User: The target is a DUF4242 domain-containing protein from a Hyphomicrobiales bacterium.

Target sequence: MTHYYVLRFVQTSDGSLVAAEREEKMSGMAAVRSACAYAAQKGGAIAFSQQGDQPSAGAQPCRIIAGLGLLPKDIEHYLAD

Starting minibinder: SDEILELIEAVEKEMDEAHNKTEKEVNEAEEEGDEEKVDKLYKEFADFMVKLYALLNKLKEEYKKEN

Modelled complex:
Amino acid sequence: MTHYYVLRFVQTSDGSLVAAEREEKMSGMAAVRSACAYAAQKGGAIAFSQQGDQPSAGAQPCRIIAGLGLLPKDIEHYLAD
Amino acid sequence: SDEILELIEAVEKEMDEAHNKTEKEVNEAEEEGDEEKVDKLYKEFADFMVKLYALLNKLKEEYKKEN
Repeated sequence: MTHYYVLRFVQTSDGSLVAAEREEKMSGMAAVRSACAYAAQKGGAIAFSQQGDQPSAGAQPCRIIAGLGLLPKDIEHYLAD
Repeated sequence: SDEILELIEAVEKEMDEAHNKTEKEVNEAEEEGDEEKVDKLYKEFADFMVKLYALLNKLKEEYKKEN
């Protein structure tokens, strides 16, 4: 079973990026649309998918659908964790 | 103003039409197993939608200033 998420990033006053909690969406299209809305507000977002309801015994595979706007350089860190 | 509201509604309609069109195209590409086409469709949709959301945000700000 595929789950779809959007993860938004907000810039703090010192210029660093902070990830918000991921939001689950009903589809890849919904995740991308939400990411676009966040990016249009001068932030950043990643829409991505993740397979299954597996326990976190290891890194869960994530597939990036779209990355938009202001994003950190180490995106993989936020998706693996 | 009524003109700004009409523009907002037109942009929202364009966004919904693009969503529905792209969703159909992505579903068809997924059924064909064409992952490259799926990636291209999502990228093109995202680029288009970011511009429309930016325009929508500006129009909503202008509406609030007039009211």

Model: All the structures and binding changes discussed here are computational predictions, not experimental observations.

User: I'm deciding whether to order the binder's E35Q+Y53L variant. Does it bind better or worse than the starting design?

Model: Neither; predicted binding is about the same, so the starting design remains the incumbent. On binder helix 2, Q35 trades a salt bridge for simple contact with target R63. L53 keeps the tyrosine's packing against target C36 and A37 but loses its hydrogen bond and packing with R33, from which binder M49 also parts. Those polar links appear dispensable.

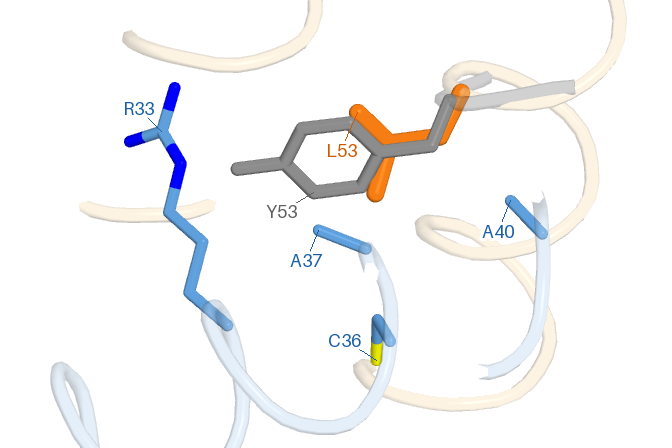
Y53L beside target R33, C36, A37 and A40, with the old side chain gray, the new one orange and target residues blue. The close-ups each come from a single predicted structure, whose polar contacts are dashed; the text follows the consensus of the predictions, so the two can differ.

User: Is Y42E+N57L an improvement over the incumbent?

Model: No, it's a large predicted step backward. On helix 2, Y42 covers target G28, M29, V32 and I65. Glutamate gives up G28 and V32 while gaining a salt bridge to target R63, and L57 settles against target A40. Taking a broad ring off a nonpolar patch is the likely cost, though the substitutions aren't tested separately.

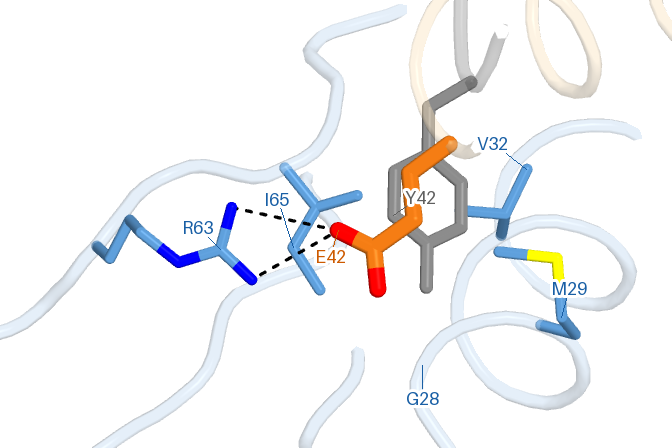
Y42E with target G28, M29, V32, R63 and I65.

User: Is Y42F+F45M likely to be harmful to binding?

Model: Yes, it's predicted to be harmful. F42 touches the same residues as the tyrosine, and M45, a turn along helix 2, still meets target M29 and V32. The contacts don't explain the drop; the missing hydroxyl at 42 or the missing ring at 45 could matter.

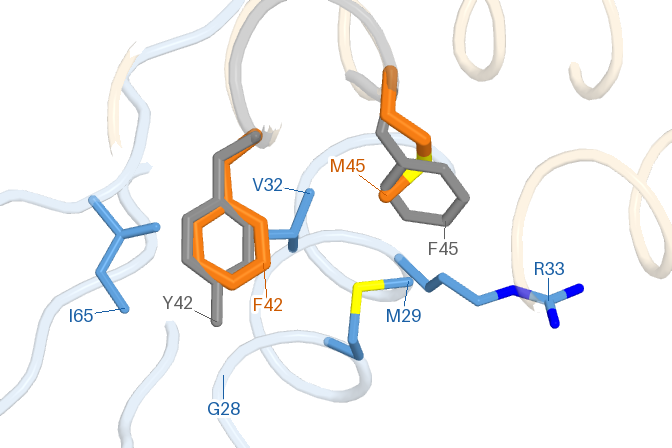
Y42F+F45M with target G28, M29, V32, R33 and I65.

User: Will F45L+Y53S let the binder engage the target more strongly?

Model: No, far less strongly in the model. In the incumbent, F45 rests on target M29 and V32, and Y53 on target R33, C36 and A37. The variant can't be placed reliably, so its contacts are unknown. Replacing both rings with smaller side chains plausibly removes too much packing surface.

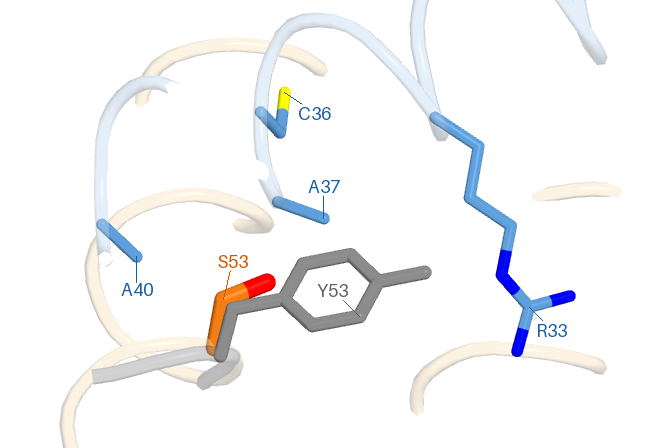
Y53S with target R33, C36, A37 and A40.

User: Does D16W+A46E bind better or worse than the incumbent?

Model: Much worse; predicted binding drops sharply. On helix 1, D16's salt bridge with target R33 gives way to a tryptophan that only grazes it. On helix 2, E46 meets target L68 as alanine does, but binder V50 loses its hold there. A charge beside that leucine may be costly, as may the tryptophan's bulk.

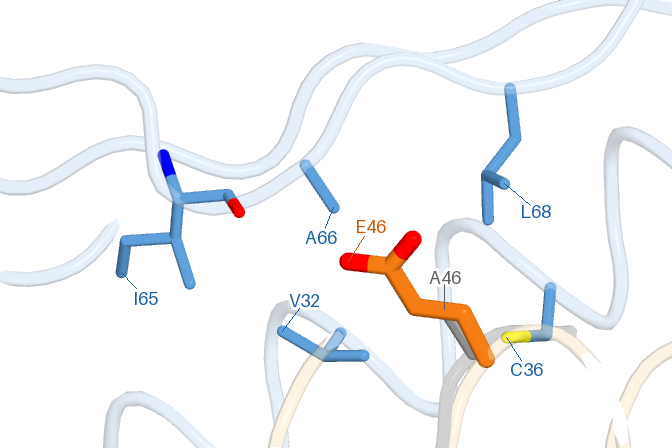
A46E with target V32, C36, I65, A66 and L68.

User: Is M15E+A46M an improvement?

Model: No, it's a computed step backward. E15 on helix 1 turns a faint contact with target R33 into a salt bridge, and binder H19 and F45 also pack against that arginine. M46 reaches beyond target L68 to V32, C36 and A66, while binder V50 loses L68. The larger residue may crowd the interface, so added contacts need not mean a better fit.

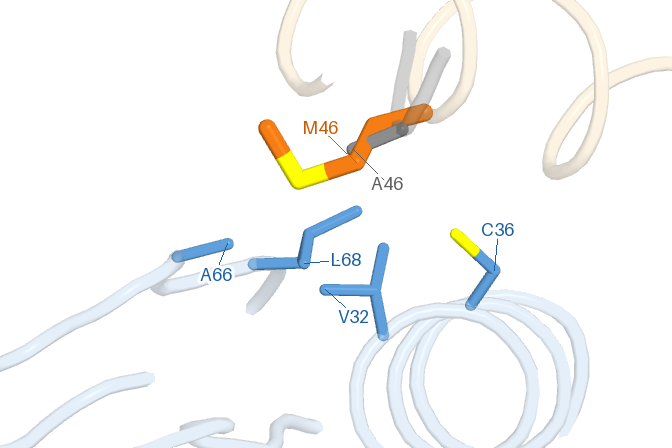
A46M with target V32, C36, A66 and L68.

User: Is Y53H+A54E likely to hurt binding?

Model: No, it's expected to be neutral. H53 loses target R33 but keeps C36 and A37 and adds A40. Neighboring E54 also leans on target A40, which alanine hardly reaches. A smaller ring seems able to cover this part of the target helix.

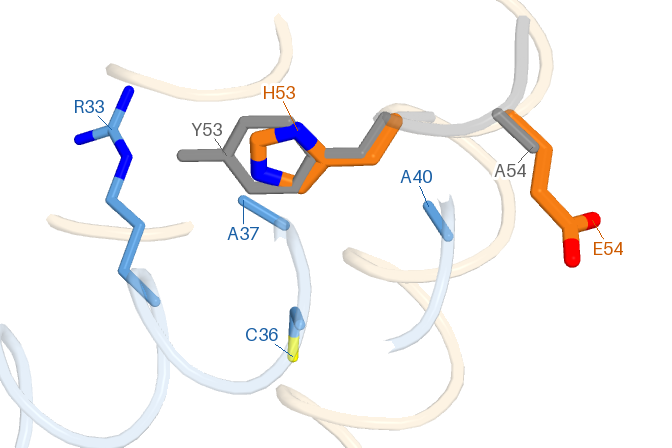
Y53H+A54E with target R33, C36, A37 and A40.

User: Will E23V+F45R make the binder engage more strongly?

Model: No, predicted engagement is far weaker. V23 on helix 1 preserves the glutamate's contact with target M29. R45, however, loses target V32 and only brushes M29. The likelier cause is exchanging a well-packed ring for a flexible positive charge on a nonpolar surface near target R33.

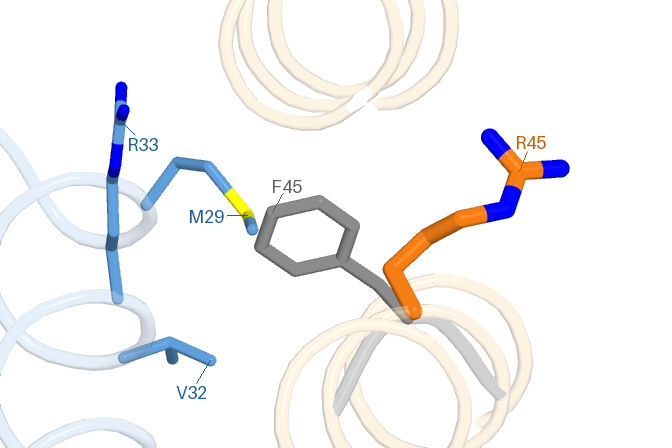
F45R with target M29, V32 and R33.

User: If I order E35D+F45H, should I expect better or worse binding?

Model: Neither, it's modelled as about the same. The shorter D35 loses the salt bridge to target R63. H45 keeps target M29 but not V32, and binder H19 loses its hydrogen bond to target R33. Histidine's tolerance suggests that a flat aromatic ring matters more at 45 than hydrophobicity alone.

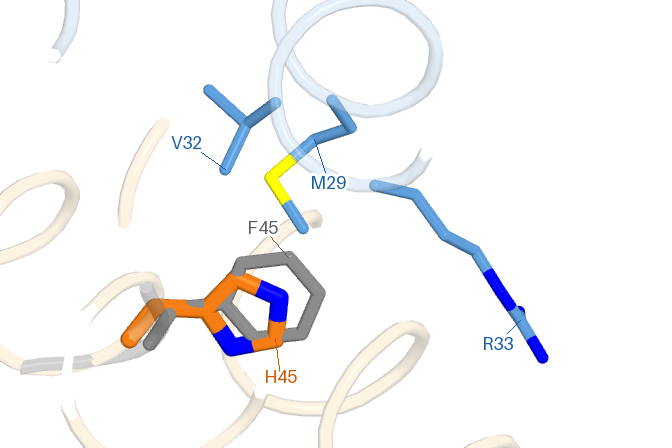
F45H with target M29, V32 and R33.

User: Does A46E+V50L improve on the incumbent?

Model: No, the prediction puts it on par. E46 only skims the surface around target L68, and L50 keeps target C36 while leaving L68. Binder Y53 loses its hydrogen bond to target R33, but binder F45 gains packing there, and binder N57 hydrogen-bonds to the backbone of target A40. Glutamate at 46 is thus tolerable in some settings, perhaps when it stays clear of the nonpolar patch.

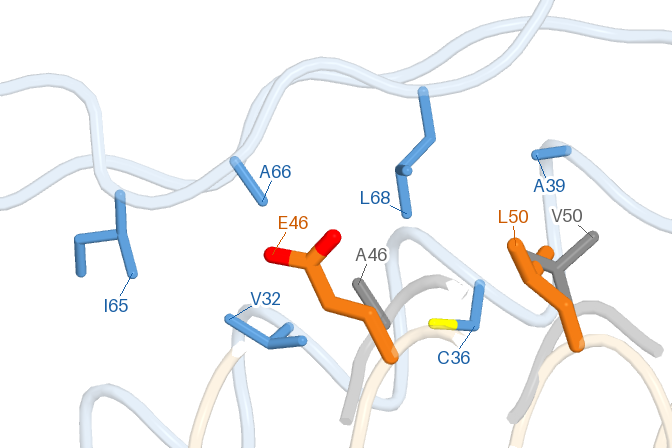
A46E+V50L with target V32, C36, A39, I65, A66 and L68.

User: Is H19F+E23S likely to be harmful?

Model: No, it's predicted to be beneficial, and this variant becomes the incumbent. On helix 1, H19 touches target M29 and hydrogen-bonds to R33, whereas F19 lies across M29, A30 and R33. S23 largely withdraws from target M29, and binder F45 gains contact with R33. Phenylalanine probably suits the nonpolar surface formed by methionine, alanine and the arginine's carbon chain, though the serine may contribute.

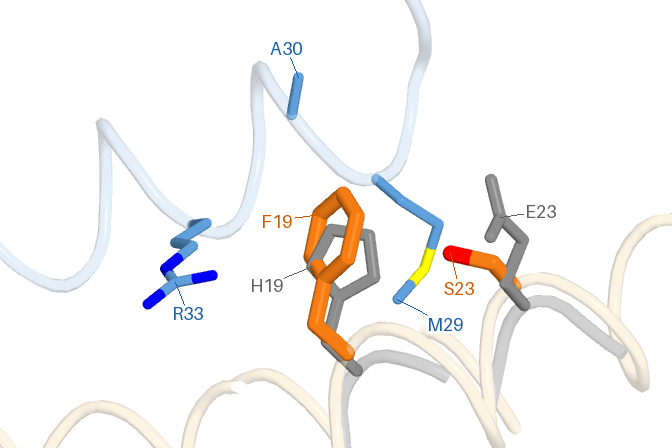
H19F+E23S with target M29, A30 and R33.

User: With F19 and S23 carried forward, will S23M+D39E engage the target more strongly?

Model: No, less strongly, according to the prediction. M23 restores packing against target M29, and E39 on helix 2 keeps the salt bridge that D39 makes with target R63 in the incumbent. These contacts offer no clear reason for the decline.

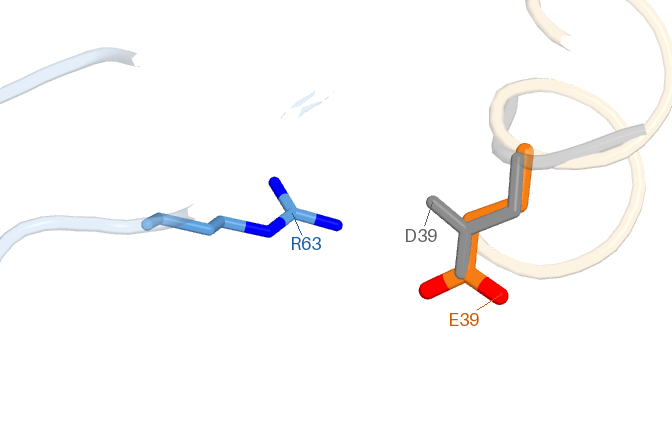
D39E with target R63.

User: Does F45L+A54S bind better or worse than the incumbent?

Model: Far worse; computed binding falls steeply. F45 spans target M29, V32 and R33, but leucine reaches only M29. Binder F19 also loses target A30, and binder M49 loses target R33. S54, like alanine, scarcely meets target A40, which points to the lost ring, perhaps because it also supports the packing around it.

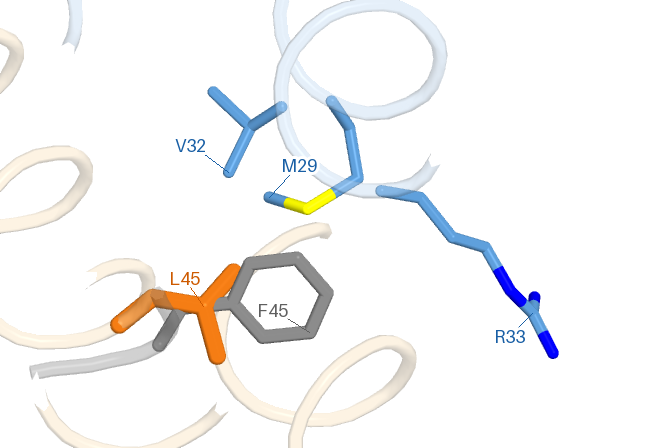
F45L with target M29, V32 and R33.

User: Is Y53D+K60I an improvement?

Model: No, it's modelled as a step backward. D53 stays against target A37 and hydrogen-bonds to its backbone, but abandons R33 and C36. Binder D16's salt bridge to target R33 also goes. Position 60, late in helix 2, has no lasting contact either way, so the short, charged aspartate is probably a poor stand-in for the ring.

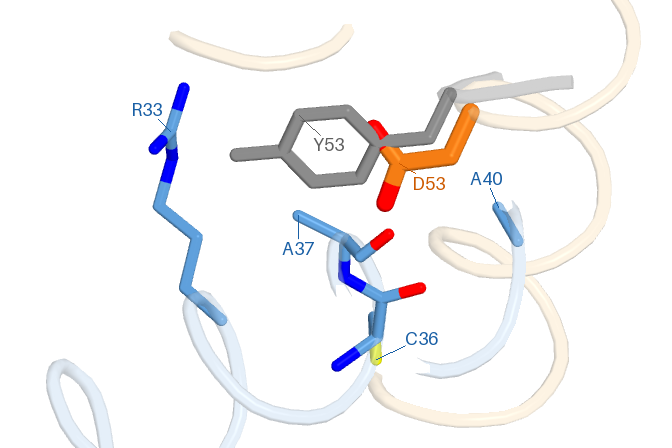
Y53D with target R33, C36, A37 and A40.

User: Is D16L+D39K likely to harm binding?

Model: No, the model finds it beneficial, making this the new incumbent. The salt bridges from D16 to target R33 and from D39 to target R63 disappear, and neither new side chain steadily touches the target. Binder Y53 also loses its hydrogen bond to R33. The contacts don't account for the gain or show which substitution supplies it, but those salt bridges appear unnecessary.

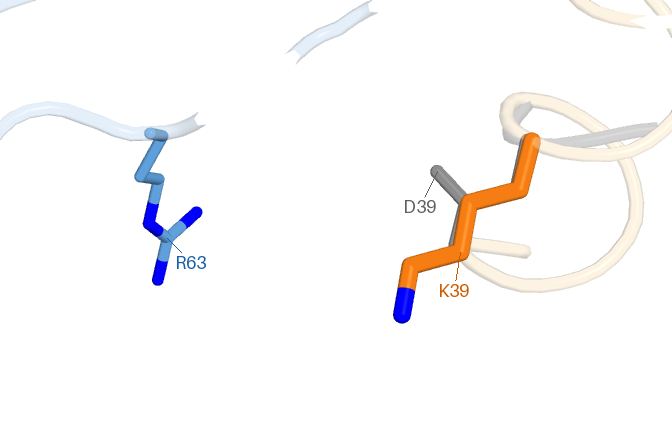
D39K with target R63.

User: Keeping L16 and K39 as well, will E9K+Y53E strengthen engagement?

Model: No, it's expected to weaken it. Position 9 on helix 1 stays off the target. E53 retains target C36 and A37 but loses the ring's packing on R33, although binder V50 regains target L68. A carboxylate probably sits poorly against cysteine and alanine, which offer little to replace the water around it.

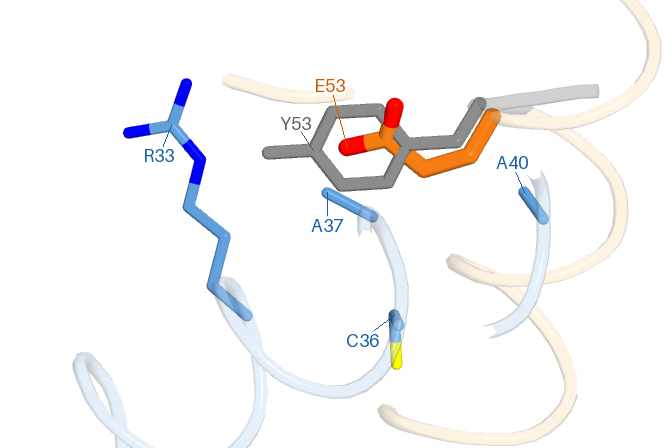
Y53E with target R33, C36, A37 and A40.

User: Would L7Q+Y53E bind better or worse than the incumbent?

Model: Much worse, by the prediction. E53 again keeps target C36 and A37 while losing R33. Neither leucine nor glutamine at 7, on helix 1, holds onto the target, so the contacts leave the larger drop unexplained. Glutamine might disturb packing between the binder's own helices.

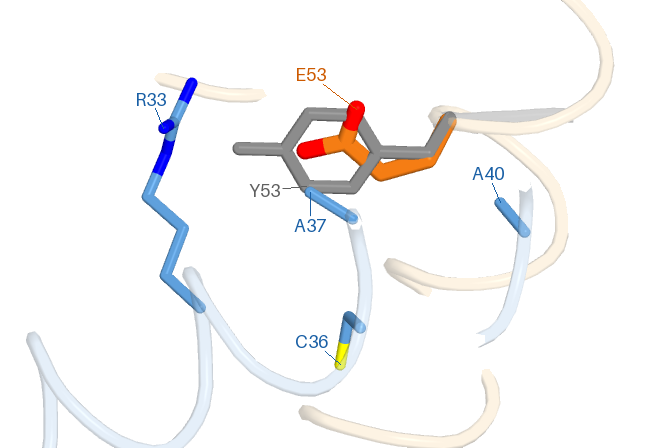
Y53E near target R33, C36, A37 and A40.

User: Is E31D+E32K an improvement?

Model: No, its predicted binding is on par. These positions at the end of helix 1 make no stable target contact before or after, which probably explains why even a charge reversal matters little.

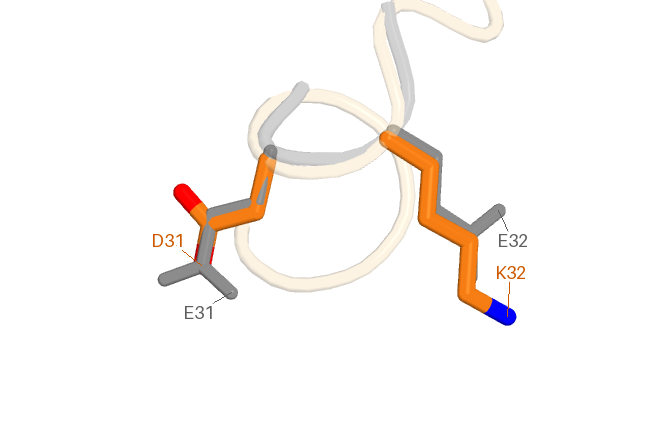
E31D+E32K, with no target residue near enough to draw.

User: Is E14I+Y53E likely to be harmful?

Model: Yes, the model expects harm. Position 14 on helix 1 remains out of steady contact. E53 keeps target C36 and A37 and replaces the ring's packing on R33 with a salt bridge, while binder V50 regains target L68. Every variant with an acid at 53 fares worse, suggesting that even charge pairing doesn't make up for uncharged packing here.

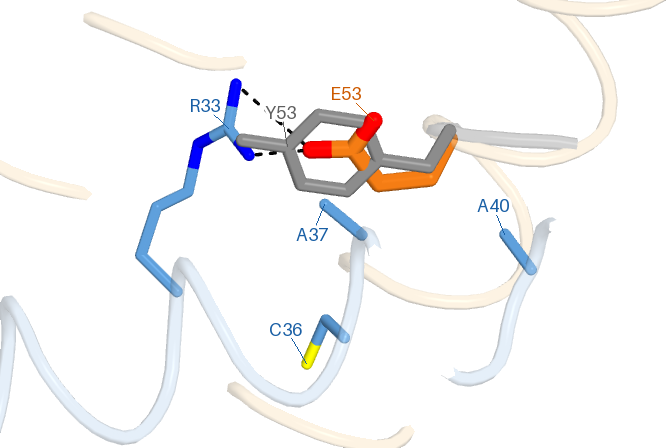
Y53E alongside target R33, C36, A37 and A40.

User: Which design comes out best overall?

Model: The incumbent carrying D16L+H19F+E23S+D39K. It is predicted to bind better than the starting design, and its interface is modelled with confidence.

Final sequence: SDEILELIEAVEKEMLEAFNKTSKEVNEAEEEGDEEKVKKLYKEFADFMVKLYALLNKLKEEYKKEN

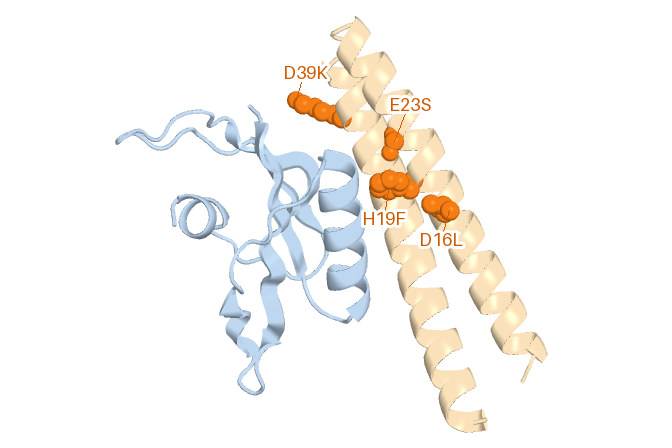
The final complex, with the target pale blue, the binder pale orange and the side chains changed by D16L+H19F+E23S+D39K as orange spheres.

User: What does this target want from a binder?

Model: The predictions favor aromatic and nonpolar packing along the target helix from G28 to A37 and on the strand residues I65 and L68. From binder helix 1, F19 covers target M29, A30 and R33, with binder T22 also on M29. The phenylalanine's gain comes together with a small serine at 23.

On binder helix 2, they favor tyrosine at 42 over target G28, M29, V32 and I65, and an aromatic ring at 45, where phenylalanine spans target M29, V32 and R33 and histidine is tolerated. Small A46 fits against target L68, while the binder's nonpolar M49 and V50 meet target C36, with M49 also reaching R33. Position 53 suits a sizeable uncharged side chain over target C36 and A37: tyrosine, with leucine or histidine tolerated.

The predictions argue against acids at binder 42 or 53 and against leucine, methionine or arginine at 45, and they suggest caution with larger residues at 46. Because the substitutions come in pairs, these preferences are inferences. Salt bridges to target R33 and R63 appear optional, and are not worth sacrificing ring packing to obtain.